Nanobody design against a bacterial VRR-NUC domain-containing protein

Target, a VRR-NUC domain-containing protein: MPGLERDATRWGRRTVTASRCPDDRISEKAFSQLVVDLAHLLGWSVYRTWLSVRSPAGFPDLVLAKPGRPLILAELKSERGRLSPAQEQWLAVLRQVPGIAVFVWRPSDWDAIVAVLQGVGDGAAP

Starting nanobody, numbered sequentially along the chain: QVQLQESGGGLVQAGGSLRLSCAVSGSISSILIVDWYRQAPGKQRELVASLIYRGIRLYADSVKGRFTITRDNAKNTVYLQMNSLKPEDTAVYYCHAFVDDDDDDDDDDTYWGQGTQVTVSS

The two are predicted to dock like this:
């Protein structure tokens, strides 16, 4: 009976974790606007990339710039959203570029996003 | 439809206090940001304070230490407590909110109140 200790009671536990952040309920649109607004309020310049016939698919959604900080390129996803192959290809290239910070951000990353944009904990990448 | 109603403005002597309220009503799914702006005669509207998703609070340098933004979730109301008021704080104060709705259209999810006057006399 190897699966009895993993019954549905642990999966069906309705804890209060949703009170912290209902991350899977925040739309990608709302999350994107949240991040943009926070960045502006913290003094970042924000460029939102736009889908067009002249631009390659998959480039990160945001370019964030602030004097004295590394350039940030961020792909924004809903909590359950998946990266496309084009997005993964762009991220793989960009992560090899020295001097920039590259992220995939989801609503559950909110505390880390705030810390990065505030520079708390020096904001150093590992 | 979301509606914002400011209240609590008025005339106060320098050094006094006021508490502004922004009551949010209507078809509310989630309030992600509430800002207070102010506009003095002949000046551009300026950001005063923000209450951002999961409790991040930001203040303009001119009001830090004097103003406090808070939220009462049970009442869907955001407050701006203004202490140690100065004549330079005289302005119309506006509430502004960013709301997540489940609508898939392209409309802005932002709303403005009509404003409440704060006048600080010497």
């Amino acid at each position: 009976m190897p699966g009895l200790e993993r019954d549905a009671t642990r999966w069906g536990r309705r804890t209060v974790t949703a009170s912290r952040c209902p991350d899977d309920r925040i739309s990608e649109k709302a999350f994107s606007q949240l991040v943009v607004d926070l960045a502006h309020l913290l003094g970042w310049s924000v460029y939102r990339t736009w889908l067009s016939v002249r631009s390659p698919a998959g480039f990160p959604d945001l370019v964030l710039a602030k004097p004295g900080r590394p350039l940030i390129l961020a792909e924004l996803k809903s909590e359950r959203g998946r990266l496309s192959p084009a997005q993964e290809q762009w991220l793989a290239v960009l992560r090899q570029v020295p001097g920039i910070a590259v992220f995939v951000w989801r609503p559950s990353d909110w505390d880390a996003i705030v810390a990065v944009l505030q520079g708390v904990g020096d904001g150093a990448a590992p | 439809q979301v509606q914002l109603q400011e209240s609590g403005g008025g005339l106060v002597q320098a050094g006094g206090s006021l508490r502004l309220s922004c009551a949010v009503s209507g078809s509310i799914s989630s309030i992600l940001i509430v800002d207070w702006y102010r506009q003095a005669p002949g000046k551009q509207r300026e950001l005063v304070a923000s209450l951002i998703y999961r409790g991040i609070r930001l203040y303009a340098d001119s009001v830090k230490g004097r103003f406090t933004i808070t939220r009462d979730n049970a009442k869907n109301t955001v407050y701006l407590q203004m202490n140690s008021l100065k004549p330079e704080d005289t302005a119309v104060y506006y509430c502004h909110a960013f709301v997540d709705d489940d609508d898939d259209d392209d409309d802005d999810d932002t709303y403005w109140g009509q404003g409440t006057q704060v006048t600080v006399s010497s």

None of these binders has been made or assayed; all structures and outcomes are computed.

1. L32->Q in CDR1 with I52->D in CDR2 ranks far lower than the starting design. Originally, I52 rests against target L41 and W110, while L32 only grazes target A30 and L34. The variant cannot be placed reliably, plausibly because a carboxylate is costly to bury among nonpolar side chains. The start remains the working design.

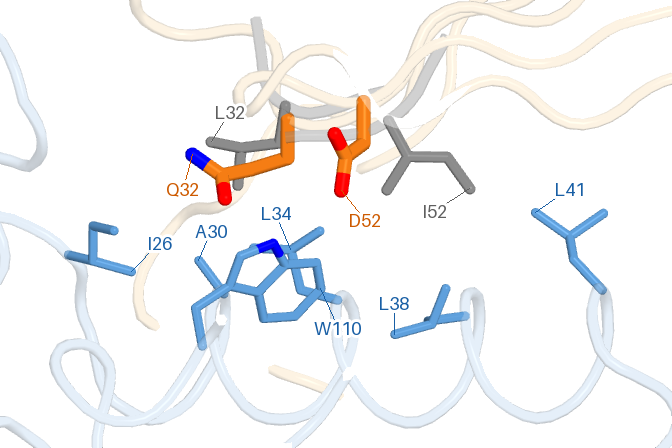
L32->Q and I52->D near target L34, L41 and W110, with old side chains gray, new ones orange and target residues blue. Throughout, dashed lines are the polar contacts of just the one model drawn; the description keeps to bonds found in a majority of the models.

2. I52->F with I56->L is predicted to boost binding greatly. In a shifted pose, F52 keeps target L41 and W110 and also reaches L34 and L38, while binder L56 meets target V114 as isoleucine did. The larger ring probably fills this hydrophobic patch better, outweighing a lost backbone hydrogen bond between binder Y53 and target W110. Both mutations enter the working design.

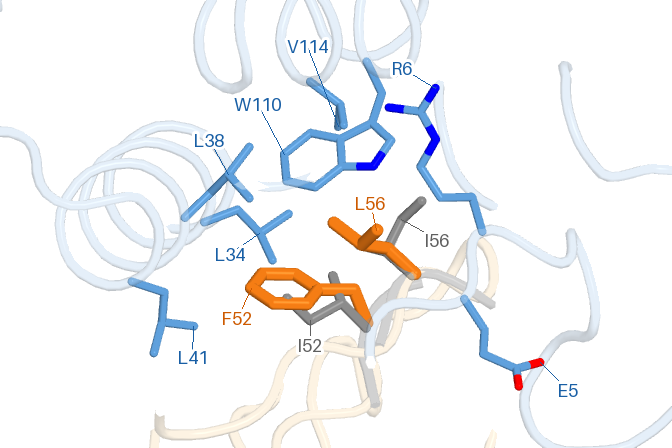
I52->F and I56->L with target L34, L38, L41, W110 and V114.

3. The CDR2 pair G55->R and R57->F ranks lower and is dropped. Neither original residue has a steady contact, and of the replacements only R55 brushes the target, at W11. The pose moves, restoring the backbone hydrogen bond of binder Y53 and bringing L56 onto target L38, so the contacts do not explain the decline.

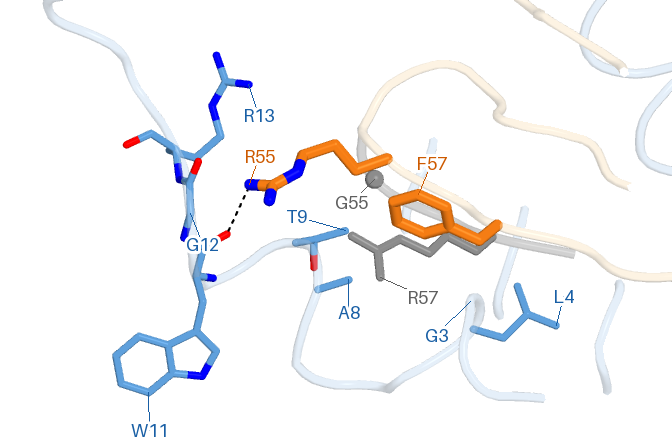
G55->R and R57->F near target W11, G12 and R13.

4. Combining F52->N with D104->T in CDR3 is predicted to diminish binding sharply. No dependable pose emerges, and neither mutation is kept. Binder D104 has no steady partner to lose, so the likelier cause is a small polar amide replacing the ring that covers target L34, L38, L41 and W110.

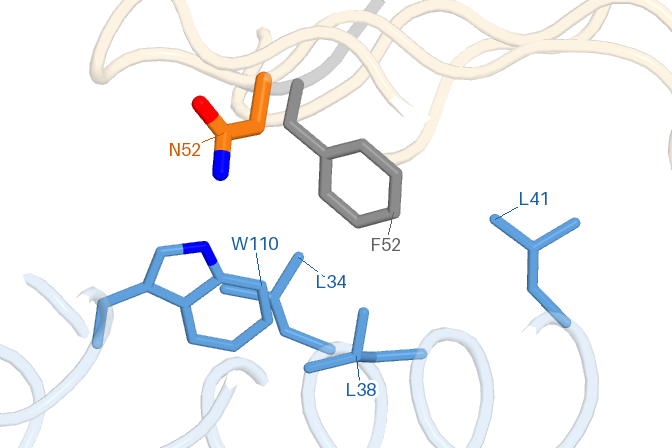
F52->N amid target L34, L38, L41 and W110.

5. With V34->M and F98->N, the variant ranks lower. Binder V34 touches target W11, which methionine does not. In CDR3, N98 trades the ring's packing against target A30 and Q33 for a hydrogen bond to target D37, and binder L32 gains target A30. These gains apparently fail to repay the lost packing, and the working design stands.

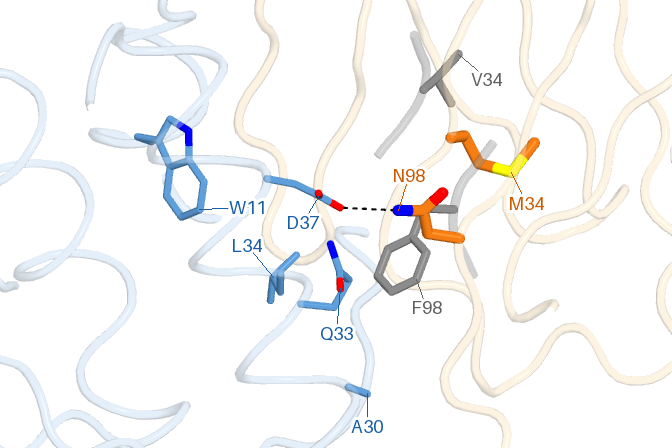
F98->N and V34->M with target W11, A30, Q33 and D37.

6. V34->L plus R54->F ranks far lower and is discarded. In the working design, R54 lies against target W110 and forms salt bridges with target D23 and D111. Phenylalanine cannot pair with those acids, which may matter, but the variant has no trustworthy pose and the mutation at binder position 34 could contribute.

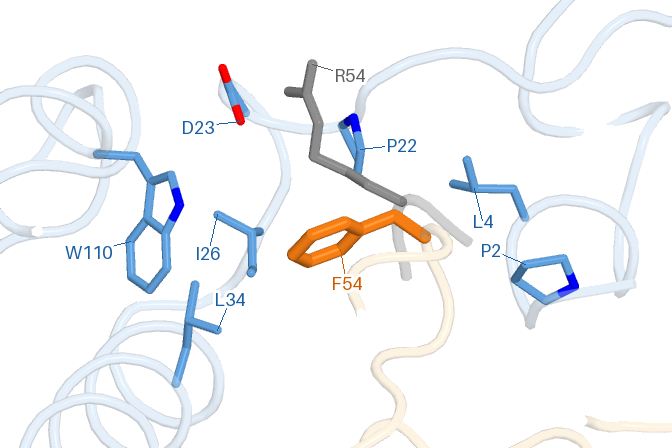
R54->F near target P22, D23 and W110.

7. R54->G and F98->H together are predicted to diminish binding greatly. Glycine removes the arginine's salt bridges, and histidine puts a smaller, more polar ring where F98 meets target A30 and Q33. Either loss could be responsible, as the variant's placement is too uncertain to interpret. Neither mutation is retained.

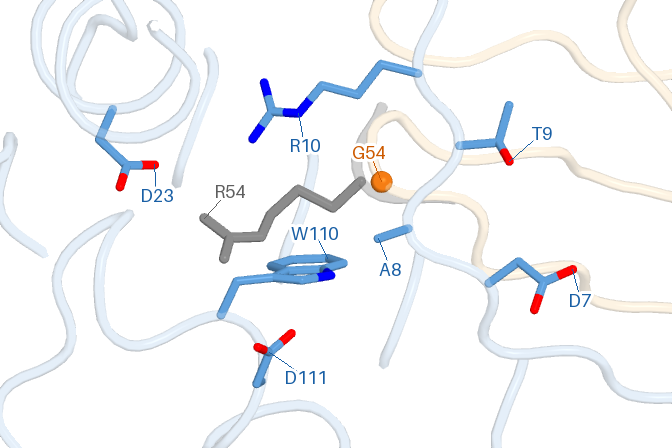
R54->G overlaid on the earlier pose, with target D23, W110 and D111.

8. A variant carrying I28->Y, R57->K, D104->S and D105->S ranks about the same. The pose shifts and binder position 28 loses target W11, while binder positions 57 and 104 still lack steady contacts and 105 still skims target K29. These sites seem peripheral, and the working design is unchanged.

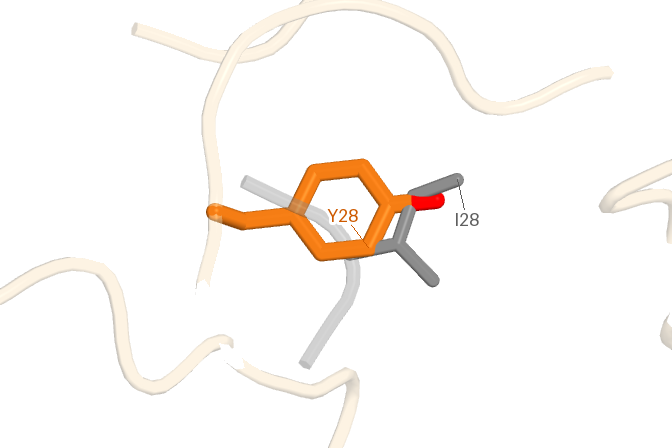
I28->Y, with no target residue near enough to draw.

9. Y53->F with D100->E ranks higher. As the pose adjusts, F53 keeps target I26 and L34 and adds W110, so removing the hydroxyl may let the ring settle further into nonpolar surroundings. Binder E100 preserves the aspartate's hydrogen bonds to target S27, including its backbone, but leaves target A30. Both mutations are carried forward, their separate effects unknown.

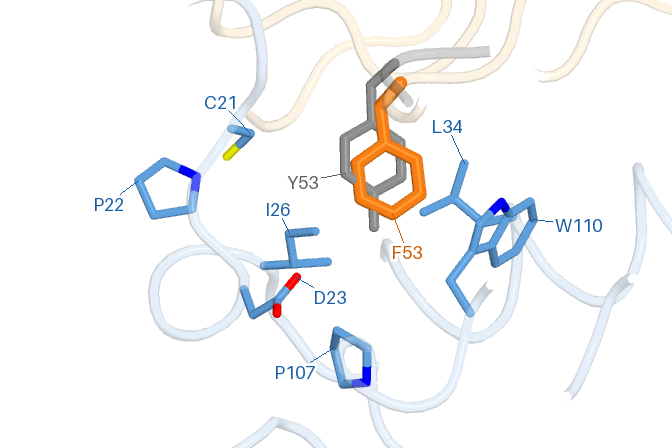
Y53->F beside target I26, L34 and W110.

10. S30->R with the reversion F53->Y ranks far lower and is set aside. Binder S30 has no steady contact, whereas R30 sits near target R25, where the positive charges probably repel. Y53 holds target I26 and L34 but exchanges packing against W110 for a hydrogen bond to target D23. Binder R54 also loses its packing against target R20.

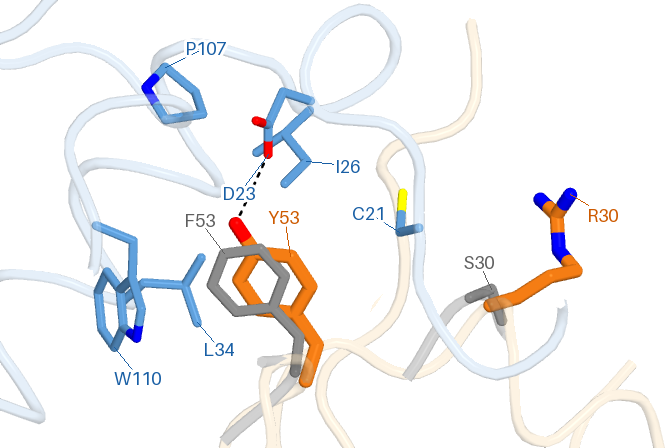
F53->Y and S30->R, with target D23, I26, L34 and W110.

11. Together, F52->K, F53->L, F98->S and E100->D are predicted to diminish binding severely. Three aromatic rings leave the interface at once, and lysine brings a charge to the position facing the target's leucines and W110. That probably explains why no reliable pose forms, though no single mutation can be blamed. None is kept.

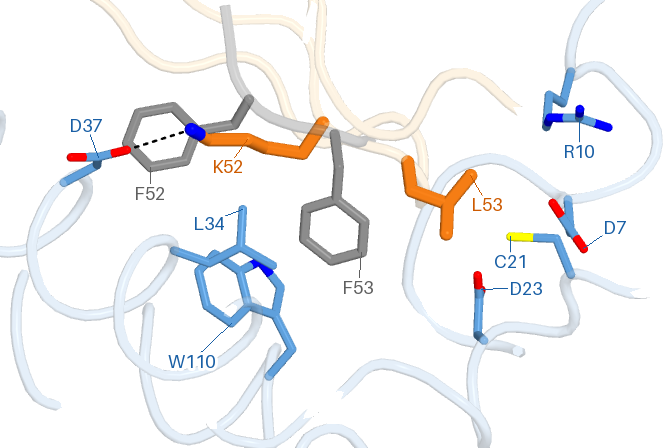
F53->L and F52->K near target L34, D37 and W110.

12. The variant with F52->L and F53->I ranks far lower and is not adopted. Both original rings contact target L34 and W110, and without them the binder has no convincing placement. Since leucine and isoleucine are also nonpolar, hydrophobicity alone seems insufficient: at least one site appears to need the size or flat face of a ring.

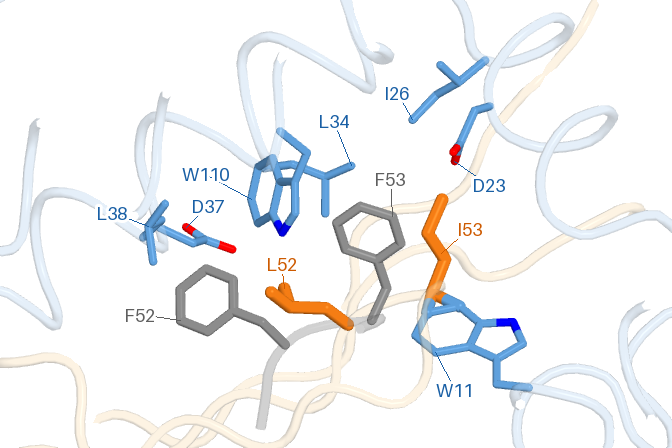
F52->L and F53->I with target I26, L34, L38 and W110.

13. V34->A with R54->Q is predicted to diminish binding. Binder position 34 now has no steady contact in either form. Q54 keeps target W110 and escapes the like charge of target R20, but gives up packing against it and the salt bridge to target D23. The shifted pose also takes binder L32 off target I26 and L34, and binder F53 off target W110. These losses plausibly add up, and the working design stays.

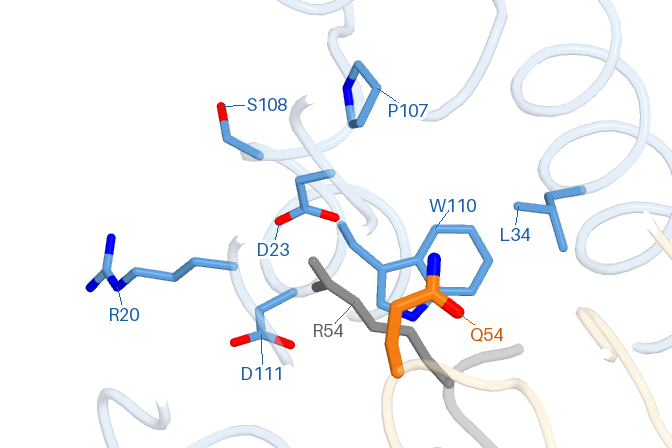
R54->Q near target R20, D23 and W110.

14. S30->R, F53->Y, R54->Q and D101->L together rank higher, and all four join the working design. In a new pose, R30 forms a salt bridge with target D24, while Y53 hydrogen-bonds to and lies against that same aspartate, retaining target I26 and L34. Q54 rests on target W110, and binder L101 has no steady contact. Binder L32 loses target L34, and binder E100 loses a hydrogen bond to target S27. Three of these mutations appear in lower-ranking variants 10 and 13, so their value seems to depend on the combination, perhaps through a pose that lets the arginine reach target D24 instead of R25.

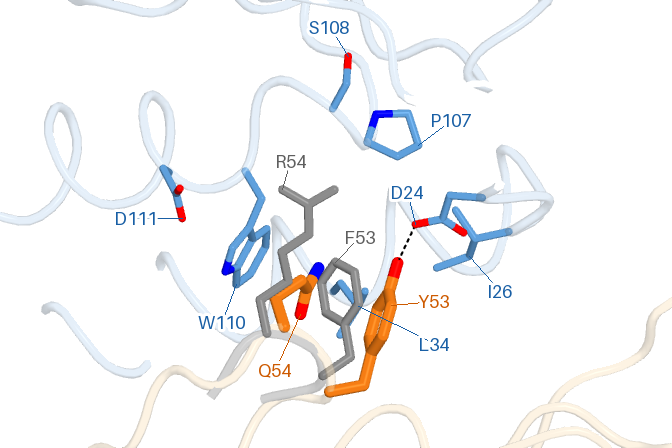
F53->Y and R54->Q with target D24, I26, L34 and W110.

15. V34->A with D108->V leaves predicted binding about level. Binder position 108 swaps a salt bridge with target K29 for packing against target A30, which binder F98 loses as the pose moves. The gain and losses may cancel. Binder position 34 again has no steady partner, and neither mutation is carried forward.

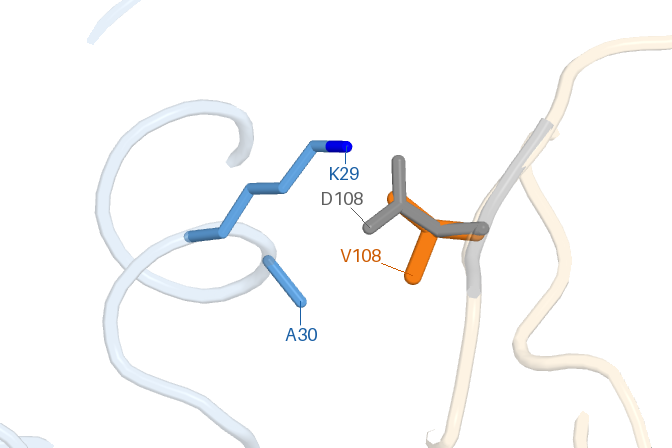
D108->V beside target K29 and A30.

16. F52->L with L58->P ranks far lower and is dropped. L52 no longer reaches target L41, and P58 contacts target L38 and L41 instead of L41 and L42. The pose shifts, breaking the bond from binder Y53 to target D24 and placing binder D35 near the like-charged target D37. Reduced hydrophobic coverage is a plausible cause, and proline may also strain the backbone.

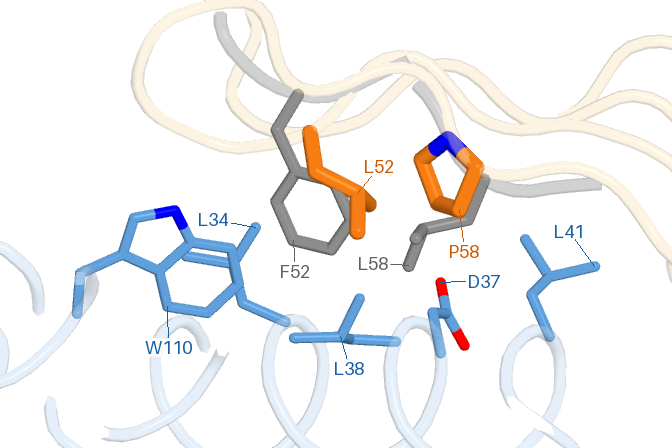
F52->L and L58->P with target L34, L38, L41 and W110.

17. The set L32->F, I33->V, L56->I and E100->D is predicted to diminish binding greatly. Beforehand, L32 meets target I26, I33 meets target L34 and D37, L56 meets target V114, and E100 only grazes target I26 and S27. The variant has no credible pose, leaving the cause open, but such conservative mutations suggest that exact shape matters. The working design is retained.

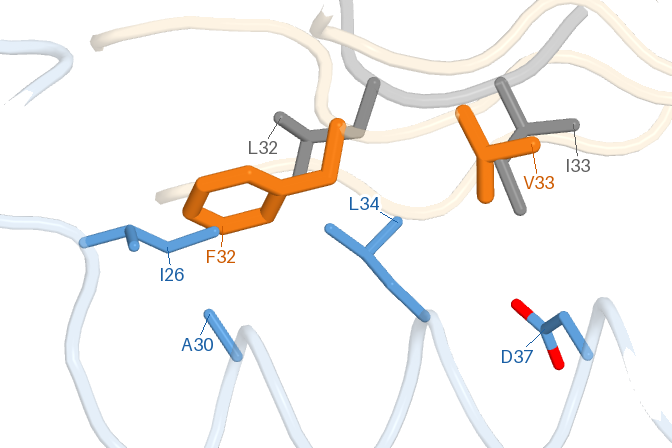
L32->F and I33->V near target I26, A30, L34 and D37.

18. With R30->I, I33->S, Q54->G and D108->I, the variant ranks far lower. The salt bridges to target D24 and K29 disappear, and binder S33 and G54 make only glancing contacts. I108 lies against target K29, A30 and Q33, while the shifted Y53 moves its hydrogen bond from target D24 to D23 and leaves target I26. The new contacts, including a backbone hydrogen bond between binder S29 and target R25, apparently cannot compensate.

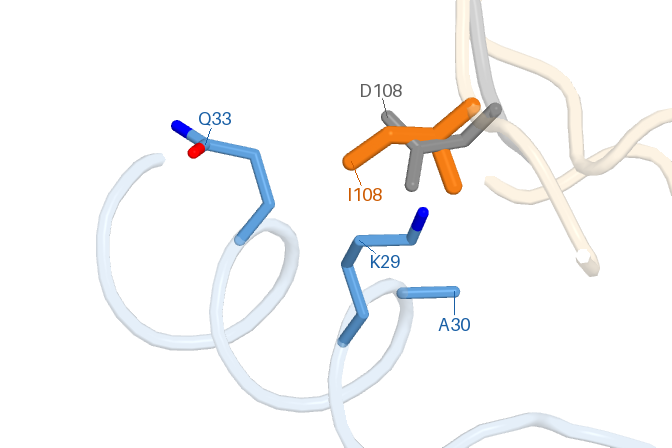
D108->I beside target K29, A30 and Q33.

The best design is variant 14, which ranks far higher than the start. It carries S30->R, I52->F, R54->Q, I56->L, D100->E and D101->L, and its interface is predicted with confidence.

Final sequence: QVQLQESGGGLVQAGGSLRLSCAVSGSISRILIVDWYRQAPGKQRELVASLFYQGLRLYADSVKGRFTITRDNAKNTVYLQMNSLKPEDTAVYYCHAFVELDDDDDDDDTYWGQGTQVTVSS

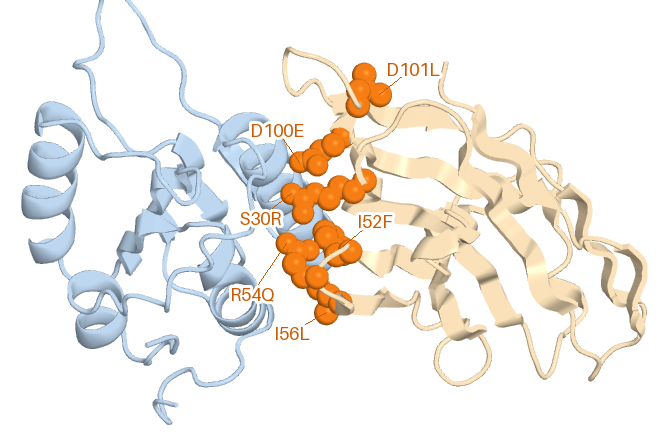
The final complex, with the target pale blue, the binder pale orange and side chains that differ from the start as orange spheres.

The predictions favor a hydrophobic CDR2 laid across the target's helical patch of L34, L38, L41, L42, W110 and V114. On the binder, that means phenylalanine at 52, an aromatic ring at 53 and leucines at 56 and 58, supported by L32, I33, framework L47 and F98. At the polar rim, they favor binder R30 and Y53 meeting on target D24, an arrangement seen only alongside binder Q54 and L101. Binder D108 pairs with target K29 but appears replaceable by valine, and binder positions 28, 104 and 105 seem tolerant.

The predictions disfavor variants with charged or polar residues or leucine at binder position 52, aliphatic residues at 53, glycine or phenylalanine at 54, or polar residues at 98, as well as poses that bring like charges near target R25 or D37. Every variant combines mutations, so these preferences are inferred from combinations and may change with the pose.